# Side-chain preferences of a minibinder against a Paenibacillus DUF4304 protein

The target is a DUF4304 domain-containing protein from Paenibacillus.

Target sequence: MADHQTSKDIFRECCSRIAAACEPCGFKYYKSRRSMVKHVDPFTAEVRFSSNAFNVAGSHLEFNVNCQIMNTQSGKVYWAISLSSFRNKGKVWNLAKETSREKELAEIITLIRDKVVPLVDKYGANLDEVLEQAILTGWFLPQSNPMEFYVLDVLDLVVDFGSPVQVTECAHRYIRHLSEEMQNTFRKDYEAYQRDEQAASTIAFRKLIPLMEERSISLPQ

Starting minibinder sequence: MLSIQIEIDLEVPKEDMLKTIFALEELKEILKEHGAVLIMMPFEELPNGNYLIRIAIHKVDPEN

Predicted starting complex, target first:
């Protein structure tokens, strides 16, 4: 008796197979969300599966694996990354063809085990080191930061788990990594907020400025 | 209850990267206010000197 599979059937089967292979790493699979969850207190790691919205003809099944870490109690997401960030080639997993599917699945499972799990486990095992590196670099991920950006998401982690000194350092480093034009805008918005609580011109500054006021953090310099 | 994921590839000239990243941070904050997550990968420098920015936007289902 011959079976036939739709793209949906292939997707569901692949998710289940990855999740089963990753269960020994501490993941529990939630079929309705297409995600597997690992608790590393006070954090929760979630690995979520999705297909590309532009799949057509059923002969092409782009398969995405997204990894995030969040606060277990609040659900606040600190970072999210695609598993393809750890690949040496090609950004796209294609699970439509049975002949390559097993190799693609094995690669996905290996990347979760070898790259994601150790990264997540470090959050539980050595949070002080995680915080120190995040504040220093403004970057969460093990890959290089080719433009040396300082991302605001580091502040979310540092506010929840850092000391007052660490929060101040993080805020100051973020501001100092802005362009000169944006630093001038920040100073203007900060002073306007102090004077009459005018909301800042950008979403990021509307988040940062009230926090700095609440924490008695002055402008850098 | 809806679960939406949209994936976008952007090719950005080097001189536009700083303002593009700032705009993506703004979008990320807006998305957070609406229960969505912006997933951004490390930037890939292309042979022509431009950067490839790959992002995904995923909406997290609200609880019942």
């Amino acid at each position: 008796m011959a079976d036939h599979q739709t793209s949906k059937d292939i997707f569901r089967e692949c998710c289940s197979r990855i999740a089963a292979a990753c269960e020994p790493c501490g993941f529990k699979y939630y079929k309705s969300r297409r995600s597997m969850v690992k608790h590393v207190d006070p954090f929760t790691a979630e690995v979520r599966f999705s297909s590309n919205a532009f799949n057509v003809a059923g002969s092409h099944l782009e398969f995405n694996v997204n990894c995030q870490i969040m606060n277990t109690q609040s659900g606040k997401v600190y970072w999210a990354i695609s598993l393809s960030s750890f690949r040496n080639k090609g950004k796209v997993w294609n699970l439509a063809k049975e002949t390559s599917r097993e190799k693609e699945l094995a690669e996905i499972i290996t990347l979760i085990r070898d790259k994601v799990v150790p990264l997540v486990d470090k959050y539980g095992a050595n949070l002080d080191e995680v915080l120190e590196q995040a504040i220093l670099t403004g970057w969460f991920l093990p890959q290089s930061n080719p433009m040396e950006f300082y991302v605001l998401d580091v502040l979310d982690l540092v506010v929840d788990f850092g000391s007052p000194v660490q929060v101040t350092e993080c805020a100051h480093r973020y501001i100092r990594h802005l362009s000169e034009e944006m630093q001038n805008t920040f100073r203007k918005d900060y002073e306007a907020y102090q004077r009459d609580e005018q909301a800042a011109s950008t979403i990021a500054f509307r988040k940062l400025i009230p926090l700095m006021e609440e924490r008695s953090i002055s402008l850098p310099q | 209850m809806l679960s939406i994921q949209i994936e976008i590839d952007l090719e950005v000239p080097k001189e536009d990267m700083l303002k593009t990243i700032f705009a993506l941070e703004e979008l990320k904050e807006i998305l957070k206010e609406h229960g969505a997550v912006l997933i951004m990968m490390p930037f890939e420098e292309l042979p022509n000197g431009n950067y490839l920015i790959r992002i995904a936007i995923h909406k997290v289902d609200p609880e019942n």

Every structure and binding outcome described here is a computed prediction, and none has been measured.

## The binder's helix and sheet

The first step, K28M in the binder's first helix, is predicted to be deleterious. Lys28 rests against target Asp153 and forms a salt bridge with it, whereas the methionine variant cannot be placed on the target with confidence. Loss of the charge pair is a plausible cause, although there is no reliable structure to confirm it. The starting design remains the running best.

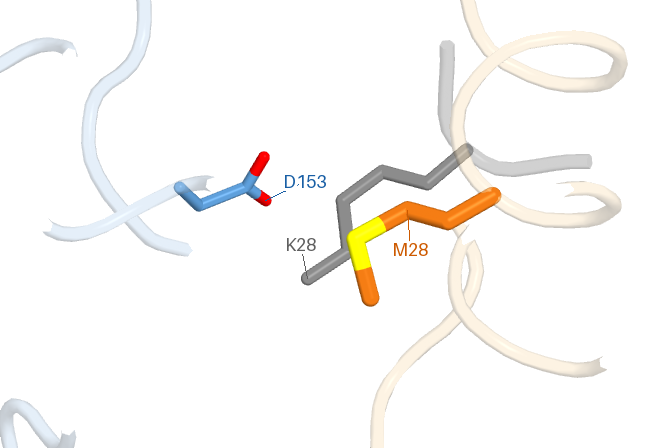
K28M beside target Asp153, with the old side chain in gray, the new one in orange and the target in blue. Here and below, any dashes link polar atoms that lie close in one sampled model; the text counts only contacts that most of the models share.

R54K, in the fourth strand, gives a predicted gain. Arg54 only grazes target Ser84 and Lys91, while Lys54 hydrogen bonds to the backbone of target Ser85. Since the charge is conserved, the smaller end group may simply fit this site better. Contacts also shift elsewhere, with binder Met41 now reaching target Ile81. The mutation is carried forward.

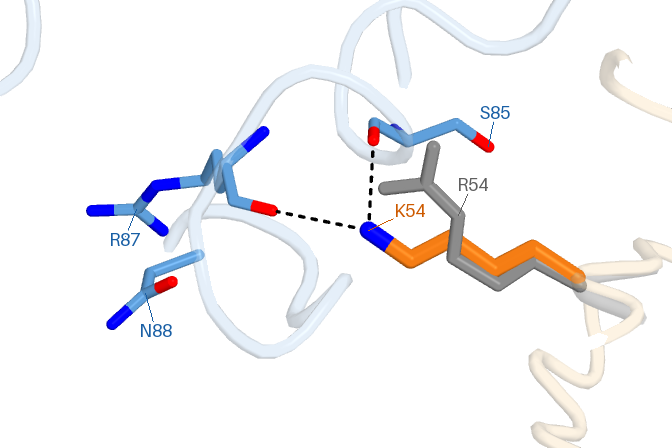
R54K near target Ser85, Arg87 and Asn88, with the old binder superposed on the new pose.

In the second strand, M40I underperforms in silico and is dropped. Met40 lies against target Trp139, which isoleucine hardly reaches, suggesting that the ring is better met by a long, flexible side chain than by a short, branched one. Binder Met1 and Ser3 also lose their backbone pairing with target Ser51.

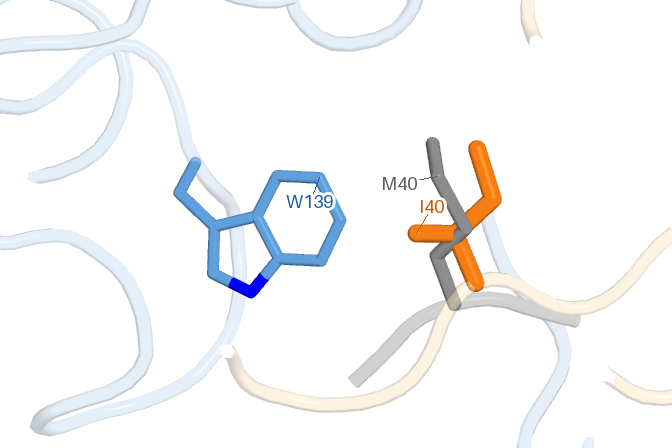
M40I beside target Trp139.

The next step, E26F + V60D, leaves predicted binding essentially unchanged. On the helix, Glu26 contacts target Thr202 and Ile203 and hydrogen bonds to the latter's backbone; phenylalanine keeps only the packing against Ile203. In the fourth strand, Asp60 forms a salt bridge with target Arg48 where valine has no stable partner. A loss and a gain may cancel, but the pair cannot establish this, and neither mutation is kept.

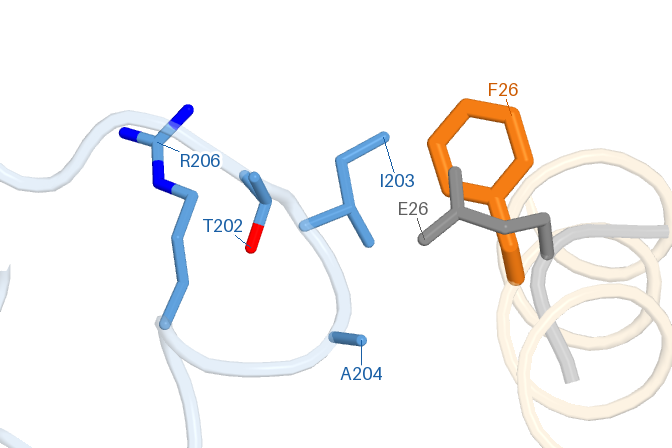
E26F with target Thr202, Ile203, Ala204 and Arg206.

## The surface around target Ser85 and Trp139

M41Q, in the loop after the second strand, brings a predicted loss. Met41 sits against target Ile81, Ser85 and Phe86. Glutamine stays on Ser85 and adds a hydrogen bond to it, but gives up the hydrophobic partners. The polar bond apparently does not repay the lost nonpolar packing, and methionine stays.

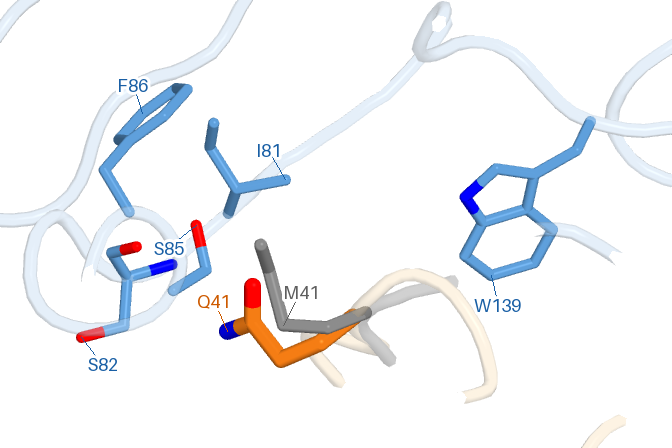
M41Q among target Ile81, Ser82, Ser85, Phe86 and Trp139.

With I39M + V60E, predicted binding is greatly improved. In the second strand, Ile39 contacts target Ala80 and Ile81; the longer methionine retains both and extends to Asn66 and Ser82. Binder position 60 has no stable contact before or after in this comparison, while Lys54 gains packing against target Ser85. The wider reach of Met39 is a reasonable explanation, but neither mutation is tested alone, so the gain belongs to the pair. Both enter the running best.

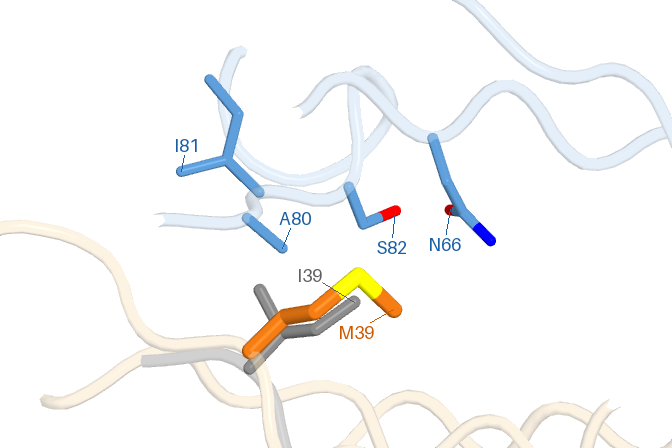
I39M with target Asn66, Ala80, Ile81 and Ser82.

E7Q, in the first strand, is predicted to be neutral. Glu7 hydrogen bonds to target Ser82 and Ser84, and glutamine keeps the bond to Ser82. An amide can partner a hydroxyl much as a carboxylate does, so the charge seems dispensable. The running best retains Glu7.

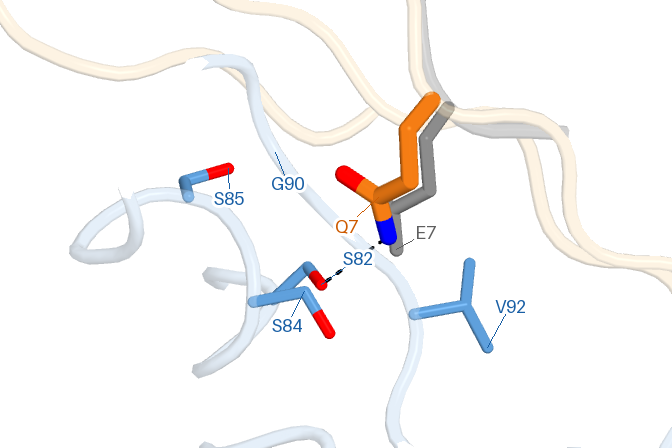
E7Q near target Ser82, Ser84 and Ser85.

The loop mutation F43P outperforms the running best in silico and is adopted. Phe43 touches target Trp139, Phe149 and Val151, and proline touches only Trp139, so the direct contacts do not explain the gain. Its neighbours, however, find new partners: binder Ile21 moves from target Phe149 to Trp139, binder Glu25 meets target Val151, and binder Met41 meets target Leu141. A small, rigid residue may let the loop and helix settle more favorably, even though binder Glu29 loses its salt bridge to target Lys207.

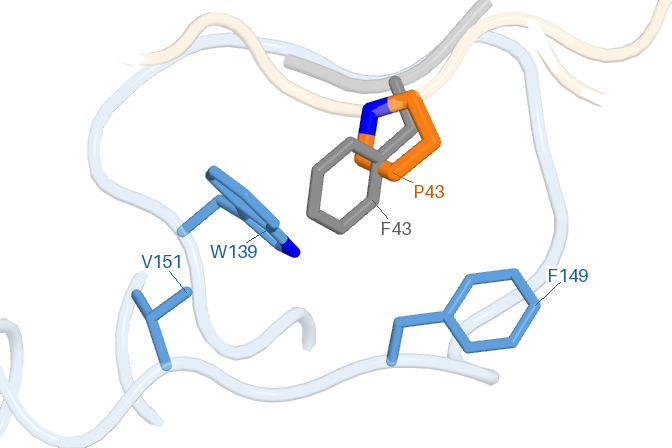
F43P with target Trp139, Phe149 and Val151.

K54L makes no appreciable difference to predicted binding. By this stage Lys54 hydrogen bonds to the backbone of target Ser85 and Arg87 and also leans on Ser85; leucine preserves only the packing. The earlier advantage of lysine over arginine may therefore reflect fit against Ser85 more than hydrogen bonding. Lys54 is retained.

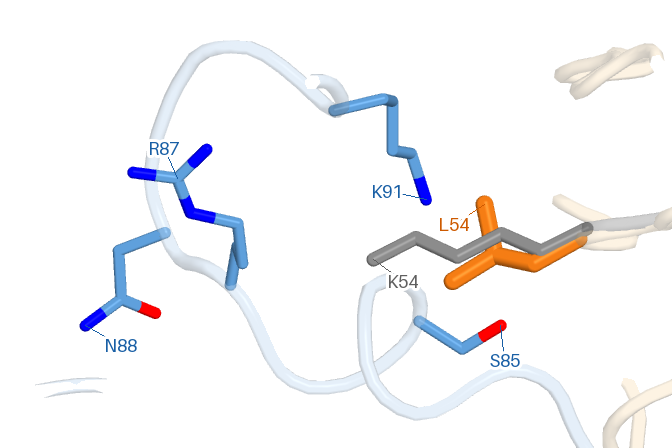
K54L near target Ser85, Arg87, Asn88 and Lys91.

## The helix face toward target Phe149 and Ile203

L18F + A56I produces a large predicted loss and is discarded. On the helix, Leu18 contacts target Phe149 and Ser179, and phenylalanine adds Leu178. In the fourth strand, Ile56 presses on target Ser82, which alanine only brushes. Yet binder Glu7 loses its hydrogen bond to that serine, binder Lys54 its bond to target Ser85, and binder Met41 its contact with target Phe86. The extra bulk may displace established interactions, although the blame cannot be assigned to either mutation alone.

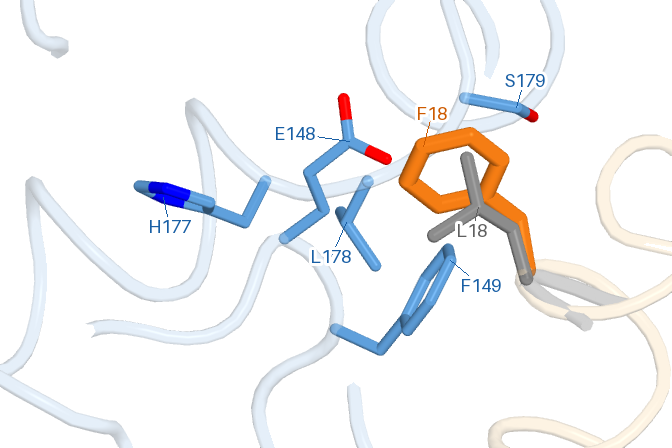
L18F among target Glu148, Phe149, His177, Leu178 and Ser179.

Further along the helix, I30M is neither superior nor inferior by the score. Both side chains only skim target Ile203, so the added length finds nothing new, and Ile30 stays.

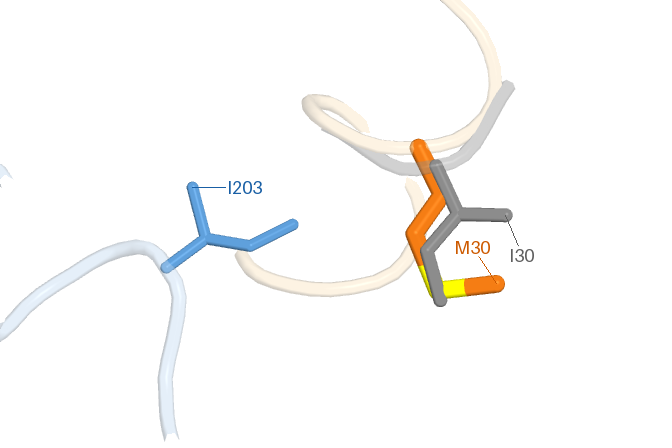
I30M beside target Ile203.

At the same position, I30E is predicted to be neutral and is not kept. Glutamate makes the same marginal contact with target Ile203. Tolerance of both nonpolar and charged residues suggests that this position lies at the exposed rim of the interface.

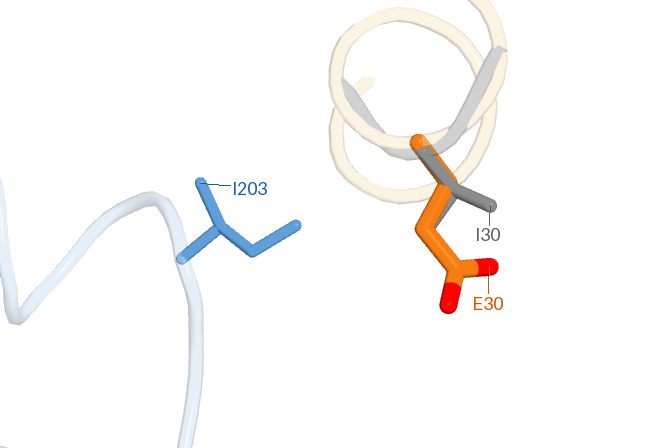
I30E beside target Ile203.

## The amino terminus and the surfaces flanking the helix

M1L, at the binder's amino terminus, yields neither a predicted gain nor a loss. Leucine gives up the packing of Met1 against target Arg34 but preserves the hydrogen bonds to target Ser51. These come from the binder's backbone, which probably explains why the exchange matters little. Met1 remains.

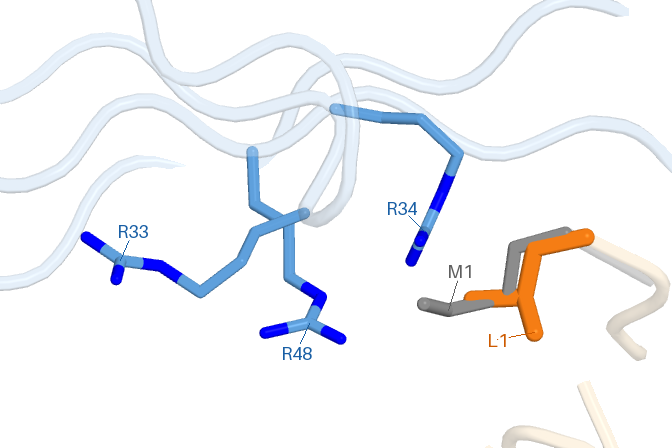
M1L near target Arg33, Arg34 and Arg48.

K14T, early in the helix, performs on a par with the running best in silico and is set aside. Lys14 forms a salt bridge with target Glu148, whereas threonine has no lasting contact. This charge pair seems less important than the one at binder position 28, perhaps because water readily replaces it.

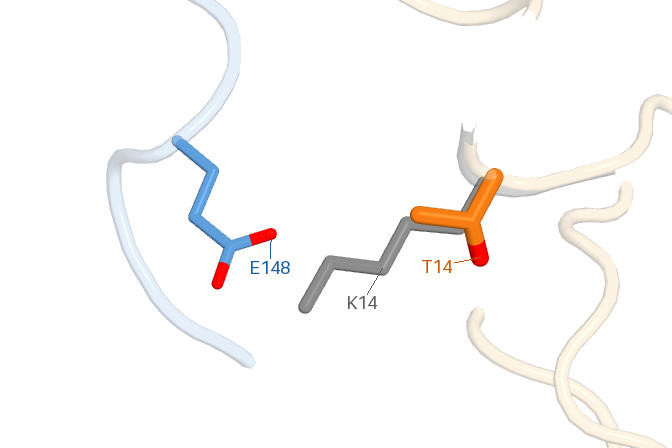
K14T beside target Glu148.

With Y51H in the fourth strand, predicted binding is about the same. Tyrosine and histidine both lie against target Phe149, so a smaller aromatic ring appears sufficient. The running best keeps Tyr51.

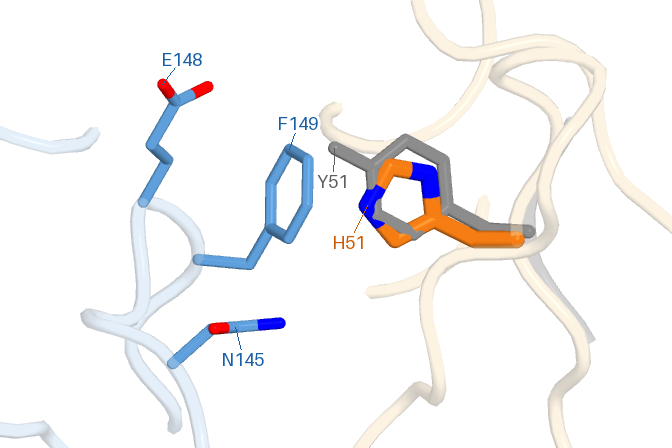
Y51H with target Asn145, Glu148 and Phe149.

In the loop, M41F is predicted to be neutral and is not adopted. Phenylalanine contacts target Ile81, Ser85, Phe86 and Leu141 just as methionine does, although binder Met39 slips off target Ser82. Read alongside M41Q, this step suggests that the site needs hydrophobic character more than a particular shape.

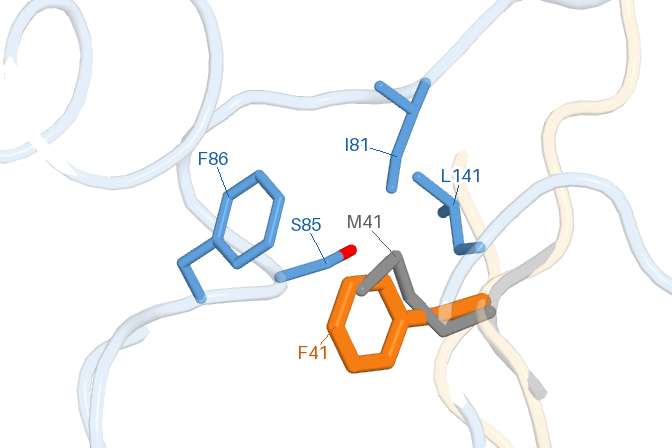
M41F among target Ile81, Ser85, Phe86 and Leu141.

H58S, in the fourth strand, comes out roughly level by the score. His58 hydrogen bonds to target Asn66, which the shorter serine scarcely reaches. That bond appears to contribute little, and the running best is unchanged.

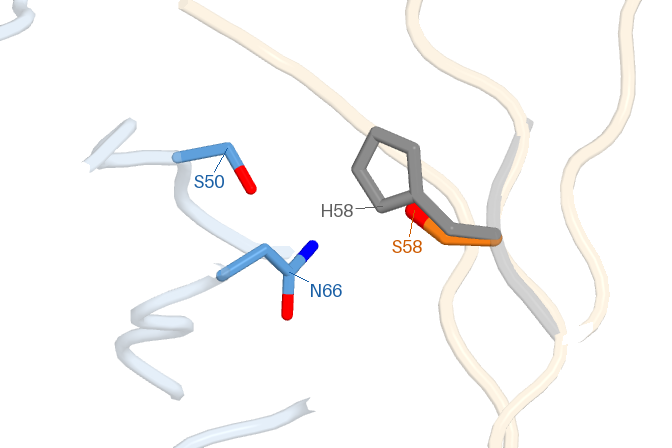
H58S near target Ser50 and Asn66.

## The interface as a whole

The best design overall carries I39M + F43P + R54K + V60E and is far superior to the start in silico. Its interface is modelled with confidence, and in this structure binder Glu60 does form a salt bridge with target Arg48.

Final sequence: MLSIQIEIDLEVPKEDMLKTIFALEELKEILKEHGAVLMMMPPEELPNGNYLIKIAIHKEDPEN

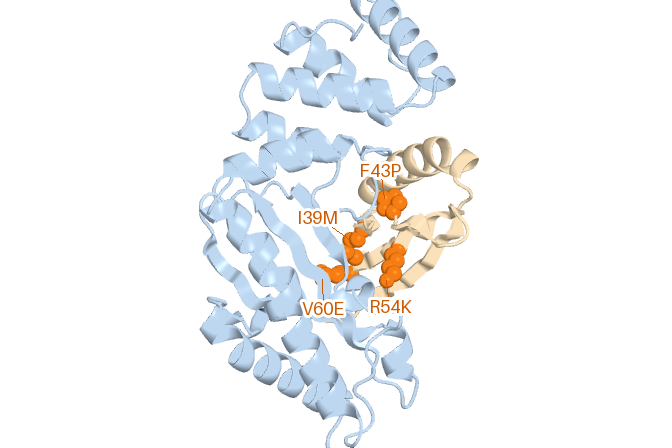
The final complex, with the target in pale blue, the binder in pale orange and the side chains that differ from the start as orange spheres.

The predictions favor a binder whose second strand and following loop lay nonpolar side chains across target Ala80, Ile81, Phe86, Trp139 and Leu141. This means methionine at position 39 (tested only together with Glu60), methionine rather than isoleucine at 40, methionine or phenylalanine at 41, and proline rather than phenylalanine at 43. At position 54, lysine or leucine can sit against target Ser85, while arginine is less favored.

On the helix, the models favor keeping Lys28 opposite target Asp153. They also place binder Met17 and Leu18 on target Phe149, binder Phe22 among target Leu178, Met182 and Phe205, and binder Glu25 and Glu26 in hydrogen bonds with the target backbone, although no step isolates these contributions. The amino terminus pairs with target Ser51 through its backbone. Binder positions 1, 7, 14, 30, 51 and 58 tolerate the substitutions tried, without predicted benefit.

The changes to avoid, according to the predictions, are removing the positive charge at 28, putting a shorter, branched residue at 40, making 41 polar, and enlarging 18 and 56 together.